The target is a TfoX N-terminal domain-containing protein from Actinomycetes.

Target sequence: MKAHNPHELLARLNEIAAGLPFEVTTRPMMGGFIGYADGKVFVSISSGGLGVKLLPADQERALARPGATRMRHSADQPYSKTYITLSDKDIADDDVLTEWLLLAAKTAPAPKPRKKS

Starting binder sequence: PKFVSFEEFLEILKKAAAENGVDYEKKFAPYAKVVYRYTAEAIGENPGLSDDELGDYIATDLDDKYDMDLDDAARDAMLSVVKEVRKRIAAQ

In silico complex, binder last:
């Protein structure tokens, strides 16, 4: 499977999210999705796959796994500085996917305060 | 009313960056196509938001997804972009 269907990845995320100790919400964006753990961004879904947002040391550990890559949201965009795309094998493994989602949520950045109008 | 062209959008974006002391080439240029596409999408889907609310919404989503490192100045530039784009659309 070379290209991903973002809706299938969203369904997989939601399936695992039911057992997570935080609320997962998502926002559609240009055919993909941005995912939030208790309102803090932690995942991105695109035709390029499911990426988890990680701190640099965690990025290195994730990239050491077979099939993991830095996320490119589309072919005409730079590679992500923080999102690591998980392999299809790791996405299919409940325990592995849960571990990466928990880590991404734990280190998710605080939301930037929104300006009022 | 038709959305602005990509060329017209780039004019607006570059001007907004300059006015806010933002380096367009570093902050926006690598992402210009997605900034354009998402601004068009978000304006069409959120007619009830104020210019400032919508500009902040767009900037936050772009930063969340693309790691654009949008500081306050770059976010202010996006508010100005939305305001000018909606002004031009309304003037058609």
């Amino acid at each position: 499977m070379k290209a991903h269907n973002p809706h299938e990845l969203l369904a997989r995320l939601n399936e695992i999210a039911a057992g997570l100790p935080f609320e997962v919400t998502t926002r559609p964006m240009m055919g993909g999705f941005i995912g939030y753990a208790d309102g803090k961004v932690f995942v991105s879904i695109s035709s390029g796959g499911l990426g988890v947002k990680l701190l640099p040391a965690d990025q290195e550990r994730a990239l050491a796994r077979p099939g993991a890559t830095r996320m490119r949201h589309s072919a005409d965009q730079p590679y992500s500085k923080t999102y690591i795309t998980l392999s299809d094998k790791d996405i299919a493994d409940d325990d592995v996917l849960t571990e990466w989602l928990l880590l991404a949520a734990k280190t998710a950045p605080a939301p930037k305060p929104r300006k009022k109008s | 009313p038709k959305f602005v062209s990509f060329e017209e959008f780039l004019e607006i974006l570059k001007k907004a960056a300059a006015e806010n002391g933002v380096d367009y080439e570093k902050k926006f240029a690598p992402y210009a196509k997605v900034v354009y596409r998402y601004t068009a999408e978000a304006i069409g889907e959120n007619p009830g938001l104020s210019d400032d609310e919508l500009g902040d919404y767009i900037a936050t989503d772009l930063d969340d997804k693309y790691d654009m490192d949008l500081d306050d100045a770059a976010r202010d530039a996006m508010l100005s972009v939305v305001k000018e784009v909606r002004k031009r659309i309304a003037a058609q």

All structures here are predicted, and the outcomes are computed from their interfaces rather than measured.

## Step 1: Asp67

Changing the starting binder's aspartate 67 to phenylalanine puts it far behind in the prediction. This loop aspartate forms a salt bridge with target Lys53 and hydrogen bonds with Ser80 and Thr82. A phenyl ring can do neither, which may be why the variant cannot be placed reliably on the target. The starting binder remains the working design.

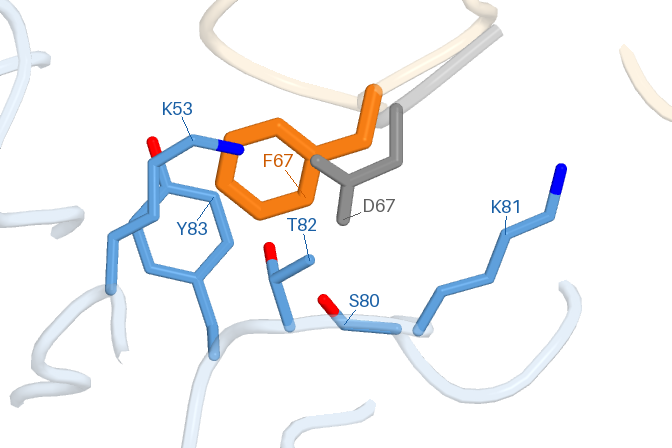
Aspartate 67 to phenylalanine, overlaid on the earlier pose, with the old side chain gray, the new one orange, and target Lys53, Ser80 and Thr82 blue. Dashes in these pictures mark polar contacts in a single prediction; some don't hold up in repeat predictions, and the text doesn't count them.

## Step 2: Asp61, Lys65, Arg75

Together, aspartate 61 to leucine, lysine 65 to arginine and arginine 75 to histidine underperform in silico and are dropped. On binder helix 4, Leu61 still touches target Arg27 but cannot pair with its charge, a plausible cost. Arg65 keeps hydrogen bonds to target Ser44 and the Ile45 backbone, while His75 rests against target Arg114.

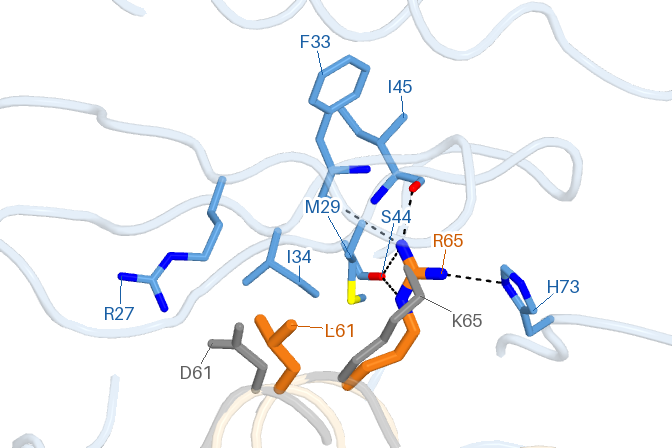
Lysine 65 to arginine and aspartate 61 to leucine, with target Arg27, Ser44 and Ile45.

## Step 3: Glu53, Arg75, Asp76

Glutamate 53 to aspartate, arginine 75 to asparagine and aspartate 76 to arginine leave the prediction about level and are not kept. The binder's salt bridge to target Lys115 moves from position 76 to Asp53, and binder Lys33 gains one with target Asp76. Neither new residue on helix 5 holds a steady contact, so gains and losses may cancel.

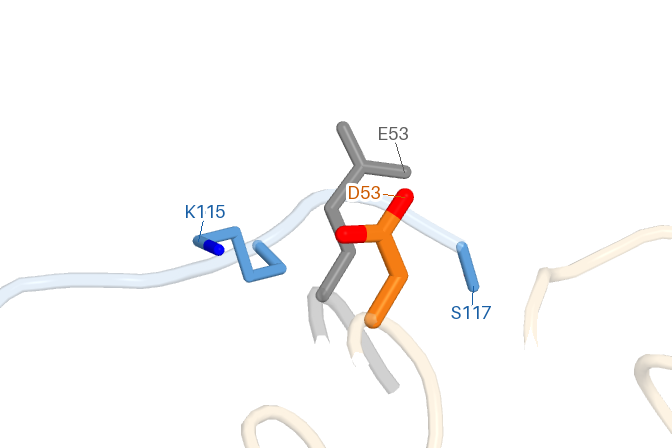
Glutamate 53 to aspartate, with target Lys115 and Ser117.

## Step 4: Tyr38, Lys65, Asp72

With tyrosine 38 to valine, lysine 65 to methionine and aspartate 72 to asparagine, the binder comes out far behind in the prediction. Met65 still lies against target Met29, Ile34 and His73, but without the lysine's hydrogen bonds. Val38 offers target Met29 and Met30 a smaller surface, and binder position 72 stays peripheral. Either of the first two edits could be responsible, and none is kept.

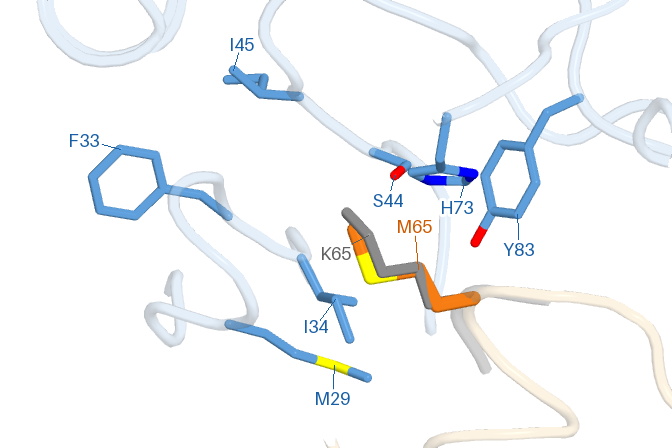
Lysine 65 to methionine, with target Met29, Ile34, Ser44 and His73.

## Step 5: Pro30, Val34, Glu41

Proline 30 to alanine, valine 34 to phenylalanine and glutamate 41 to leucine underperform heavily in silico and are discarded. Ala30 meets target Pro78 and Phe34 reaches target His73, but Leu41 gives up a hydrogen bond to the target's Met30 backbone. Binder Tyr66 also loses Met30, so a looser fit around that methionine may contribute.

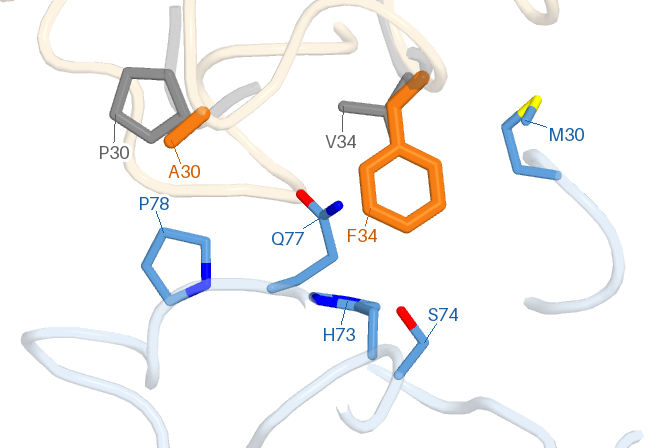
Valine 34 to phenylalanine and proline 30 to alanine, with target Met30, His73 and Pro78.

## Step 6: Arg75

On its own, arginine 75 to histidine makes little computed difference and is not adopted. It removes a positive charge near target Lys112, leaving a histidine that only grazes target Arg114. This suggests that the setback in step 2 involves the other edits.

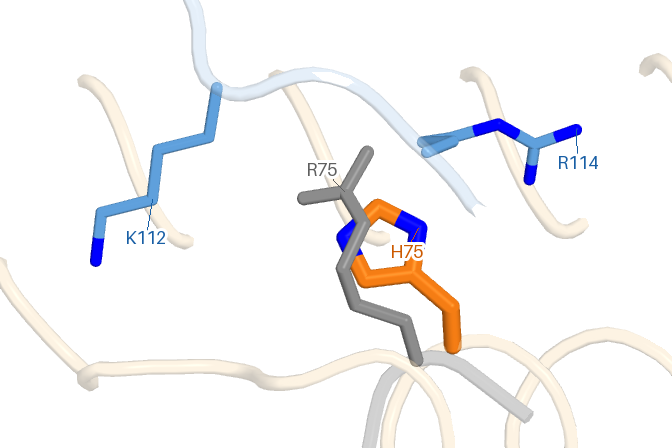
Arginine 75 to histidine, with target Lys112 and Arg114.

## Step 7: Tyr57, Asp64, Tyr66

The combination of tyrosine 57 to glutamate, aspartate 64 to tryptophan and tyrosine 66 to threonine falls far behind in the prediction and is dropped. The original helix 4 residues hydrogen-bond to target Arg27 and Tyr36 and cover Met29, Met30 and His73. The variant has no dependable modelled placement, so its contacts cannot show which edit matters most.

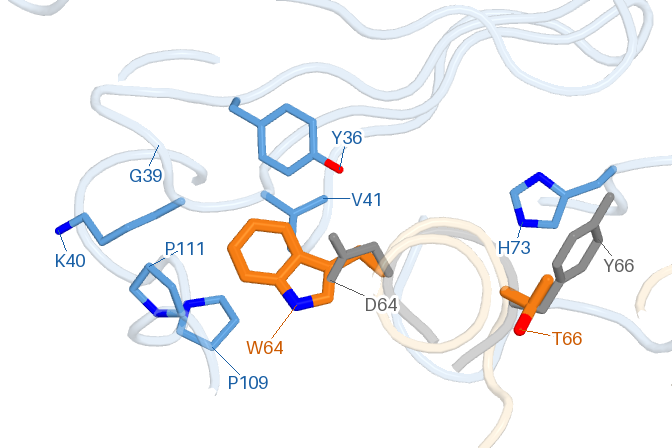
Aspartate 64 to tryptophan and tyrosine 66 to threonine, overlaid on the earlier pose, with target Tyr36, Val41 and His73.

## Step 8: Pro30

Proline 30 to alanine alone roughly ties with the working design in silico. The loop alanine sits against target Pro78, which the proline only brushes, but this brings no clear benefit and the proline stays. By itself, the edit seems unlikely to explain step 5.

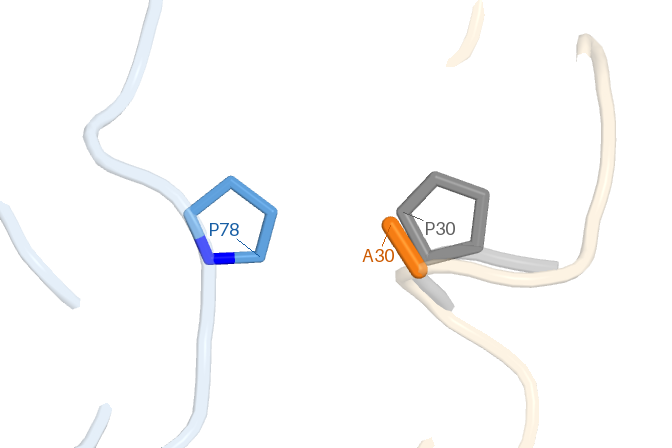
Proline 30 to alanine, with target Pro78.

## Step 9: Val34

The prediction hardly moves for valine 34 to tryptophan, which is not kept. From helix 3, the larger ring retains target Gln77 and reaches Met30. Meanwhile binder Asp56 loses target Arg114 and Lys115, and binder Asp64 loses its hydrogen bond to target Tyr36, perhaps offsetting the added packing.

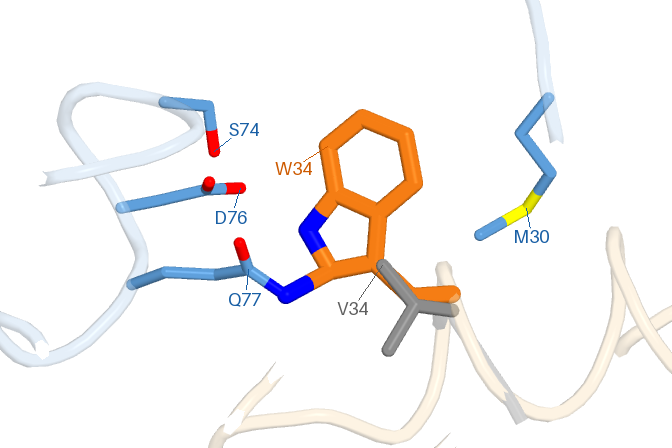
Valine 34 to tryptophan, with target Met30 and Gln77.

## Step 10: Tyr38, Tyr66, Asp69

Tyrosine 38 to glutamine, tyrosine 66 to lysine and aspartate 69 to leucine underperform by a wide margin in silico and are set aside. Both binder tyrosines lie against target Met29 and Met30, whereas Asp69 only skims target Lys81. No reliable complex emerges, possibly because flexible polar side chains cover methionines less well than aromatic rings do.

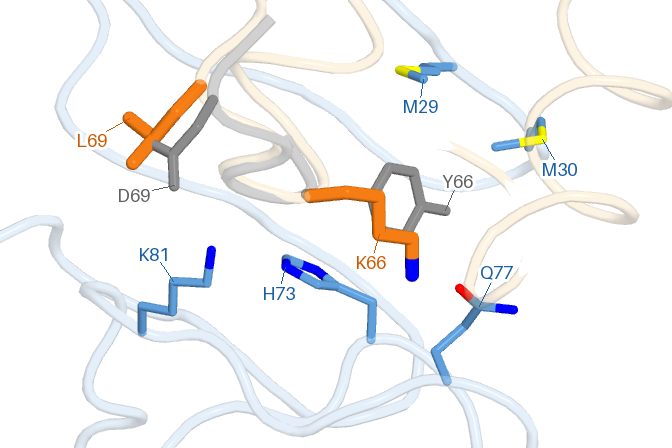
Tyrosine 66 to lysine and aspartate 69 to leucine, overlaid on the earlier pose, with target Met29, Met30 and Lys81.

## Step 11: Glu53

Glutamate 53 to threonine comes out about even in the prediction and is not carried forward. The glutamate touches Ser117 at the target's very end, while the threonine finds no lasting partner. That outlying contact appears dispensable.

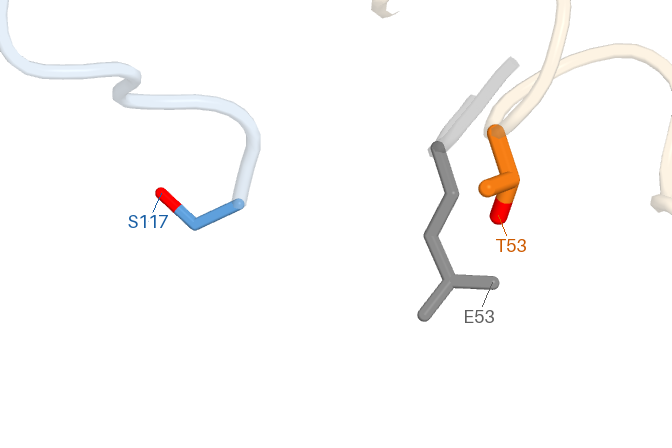
Glutamate 53 to threonine, with target Ser117.

## Step 12: Asp52, Thr60, Leu70

Together, aspartate 52 to serine, threonine 60 to glutamine and leucine 70 to methionine come out ahead in the prediction, and all three enter the working design. On helix 4, the longer Gln60 lies against target Pro111, whereas the threonine meets Arg114. Binder position 52 still has no steady partner, and Met70, like the leucine, only grazes target Lys112. The contacts do not clearly explain the gain, and no single edit can be credited.

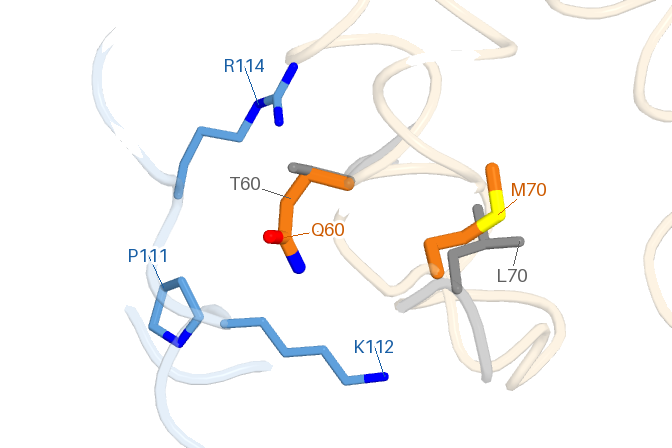
Threonine 60 to glutamine and leucine 70 to methionine, with target Pro111, Lys112 and Arg114.

## Step 13: Glu41, Ser52, Asp72

Glutamate 41 to tyrosine, serine 52 to alanine and aspartate 72 to threonine underperform the new working design in silico and are dropped. Tyr41 loses the glutamate's packing and hydrogen bond with target Met30, and binder Tyr66 also leaves that methionine, as in step 5. Binder positions 52 and 72 have little contact to lose, making the exposure of Met30 a plausible cause.

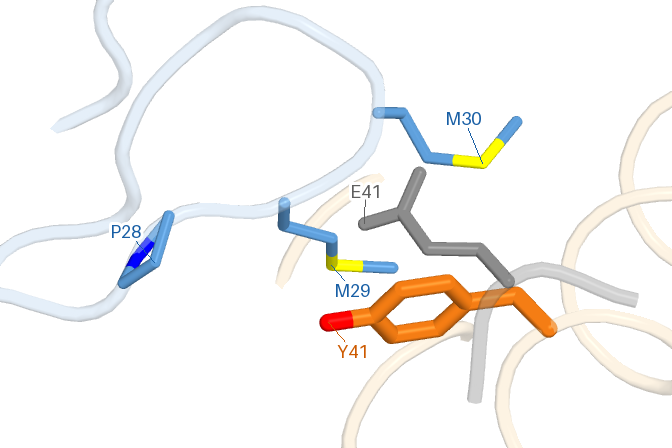
Glutamate 41 to tyrosine, with target Pro28, Met29 and Met30.

## Step 14: Asp64

Aspartate 64 to leucine leaves the binder far behind in the prediction, so the aspartate stays. Leucine preserves the contact with target Val41 and the backbone hydrogen bond to Tyr83, but cannot accept a hydrogen bond from target Tyr36. That bond also disappears in step 9 without a net penalty, so the aspartate's charge or compact size may matter as well.

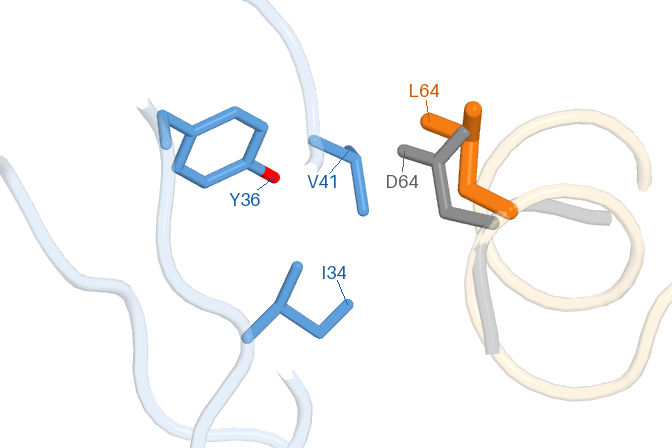
Aspartate 64 to leucine, with target Ile34, Tyr36 and Val41.

## Step 15: Tyr38, Tyr66, Asp72

A variant with tyrosine 38 to asparagine, tyrosine 66 to histidine and aspartate 72 to glutamine underperforms sharply in silico and is discarded. Asn38 no longer reaches target Met29, and His66 gives up target Met30 while hydrogen-bonding to Gln77. Gln72 has no stable partner, and the whole binder shifts. As in step 10, the methionines appear to favor large aromatic neighbors.

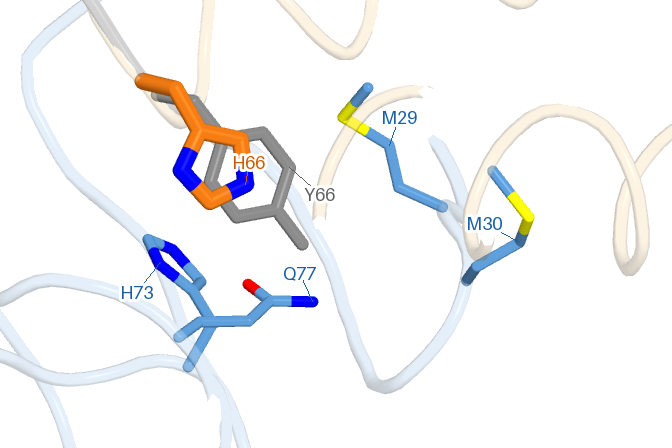
Tyrosine 66 to histidine, with target Met30, His73 and Gln77.

## Step 16: Arg37

Arginine 37 to glutamate gives much the same computed result and is not kept. The arginine on helix 3 leans on target Met30, while the shorter glutamate scarcely reaches it. Neither that contact nor the positive charge seems essential.

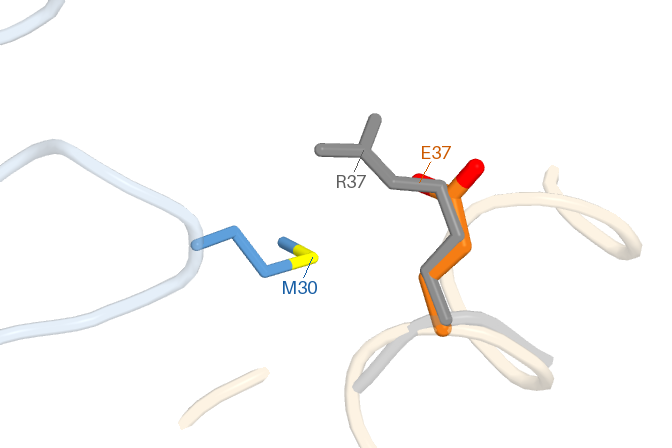
Arginine 37 to glutamate, with target Met30.

## Step 17: Lys65

Lysine 65 to phenylalanine outperforms the working design in silico and is carried forward. By this stage the lysine touches target Met29, Ile34 and His73 without its earlier hydrogen bonds. The ring keeps those neighbors and adds target Gly32 and Phe33, with backbone hydrogen bonds to Ser44 and His73. It probably fills this largely nonpolar site better while avoiding a buried charge. The gain comes even though binder Glu41 loses its hold on target Met30.

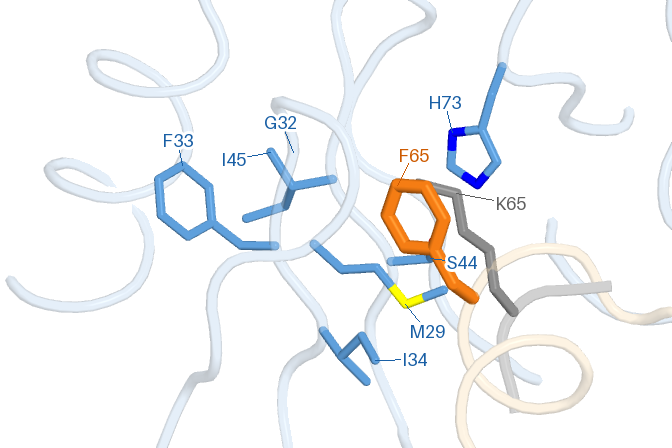
Lysine 65 to phenylalanine, with target Met29, Gly32, Phe33, Ile34 and His73.

## Step 18: Val34, Arg37, Asp67

Valine 34 to phenylalanine, arginine 37 to isoleucine and aspartate 67 to alanine land far behind in the prediction and are dropped. Binder Phe34 and Ile37 both maintain contact with target Met30, although binder Tyr66 loses it. Ala67 retains only target Tyr83, forfeiting the Lys53 salt bridge and the hydrogen bonds to Ser80, Lys81 and Thr82. Given step 1, that polar loss is the likeliest cause.

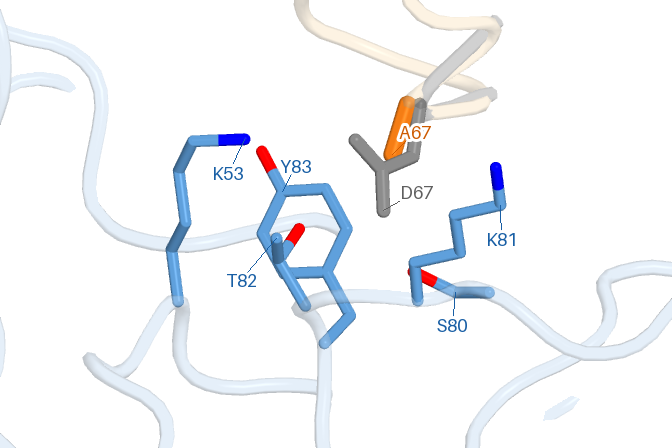
Aspartate 67 to alanine, with target Lys53, Ser80, Thr82 and Tyr83.

## Step 19: Arg37, Gln60, Asp67

With arginine 37 to glutamine, glutamine 60 to glutamate and aspartate 67 to glutamine, the binder greatly underperforms in silico, and the working design stands. Gln37 still meets target Met30, and Glu60 trades target Pro111 and Lys112 for a salt bridge with Arg114. Gln67 hydrogen-bonds to target Ser80 but loses Lys53 and Thr82. Although the edit is not isolated, this suggests that a longer, neutral amide cannot replace the carboxylate.

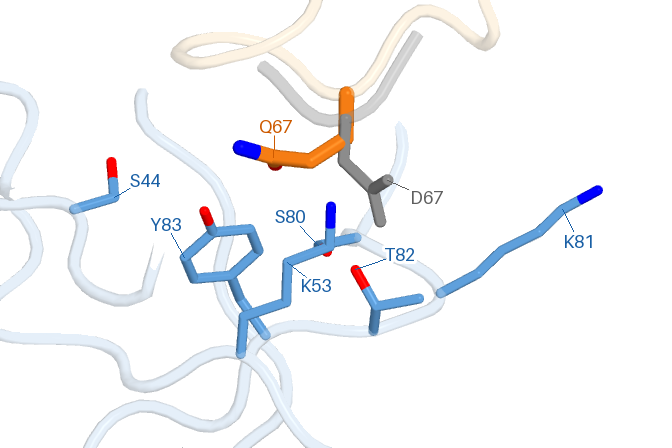
Aspartate 67 to glutamine, with target Lys53, Ser80, Thr82 and Tyr83.

## The resulting design

The best design is the one from step 17, which comes out far ahead of the start in the prediction. It carries aspartate 52 to serine, threonine 60 to glutamine, lysine 65 to phenylalanine and leucine 70 to methionine, and its interface is modelled with confidence.

Final binder sequence: PKFVSFEEFLEILKKAAAENGVDYEKKFAPYAKVVYRYTAEAIGENPGLSDSELGDYIAQDLDDFYDMDMDDAARDAMLSVVKEVRKRIAAQ

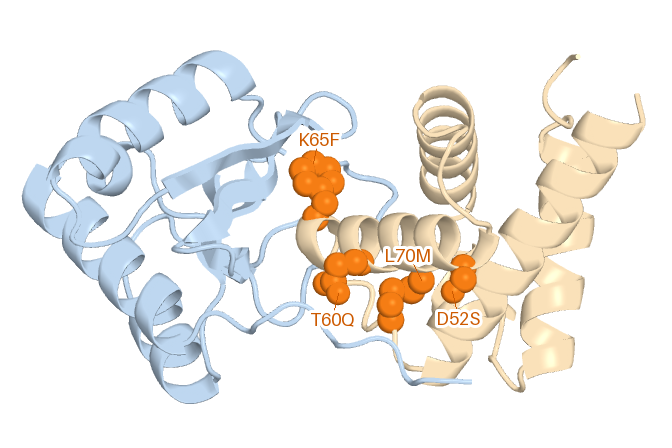
The whole final complex, with the target pale blue, the binder pale orange and side chains that differ from the start as orange spheres.

## What this target wants

The predictions favor an interface built on binder helix 4 and the loop after it. Position 67 does best as aspartate, whose short acidic side chain pairs with target Lys53 and hydrogen-bonds to Ser80 and Thr82. Binder position 64 strongly prefers aspartate to leucine. Keeping Asp61 opposite target Arg27 also looks useful, though that evidence comes from a combined edit.

Beside these acids, the predictions favor aromatic rings: Phe65 against the target's Met29, Phe33, Ile34 and His73, and binder Tyr38 and Tyr66 over target Met29 and Met30. Only the phenylalanine is tested alone, but every variant that replaces either tyrosine falls far behind. Binder Ser52, Gln60 and Met70 are favored as a set.

The edits to avoid, on this computed evidence, are those that neutralize the central aspartates or exchange those two tyrosines for smaller or more polar side chains. Single edits at binder positions 30, 34, 37, 53 and 75 make little difference, so these sites appear to offer some freedom but no easy gain in predicted binding.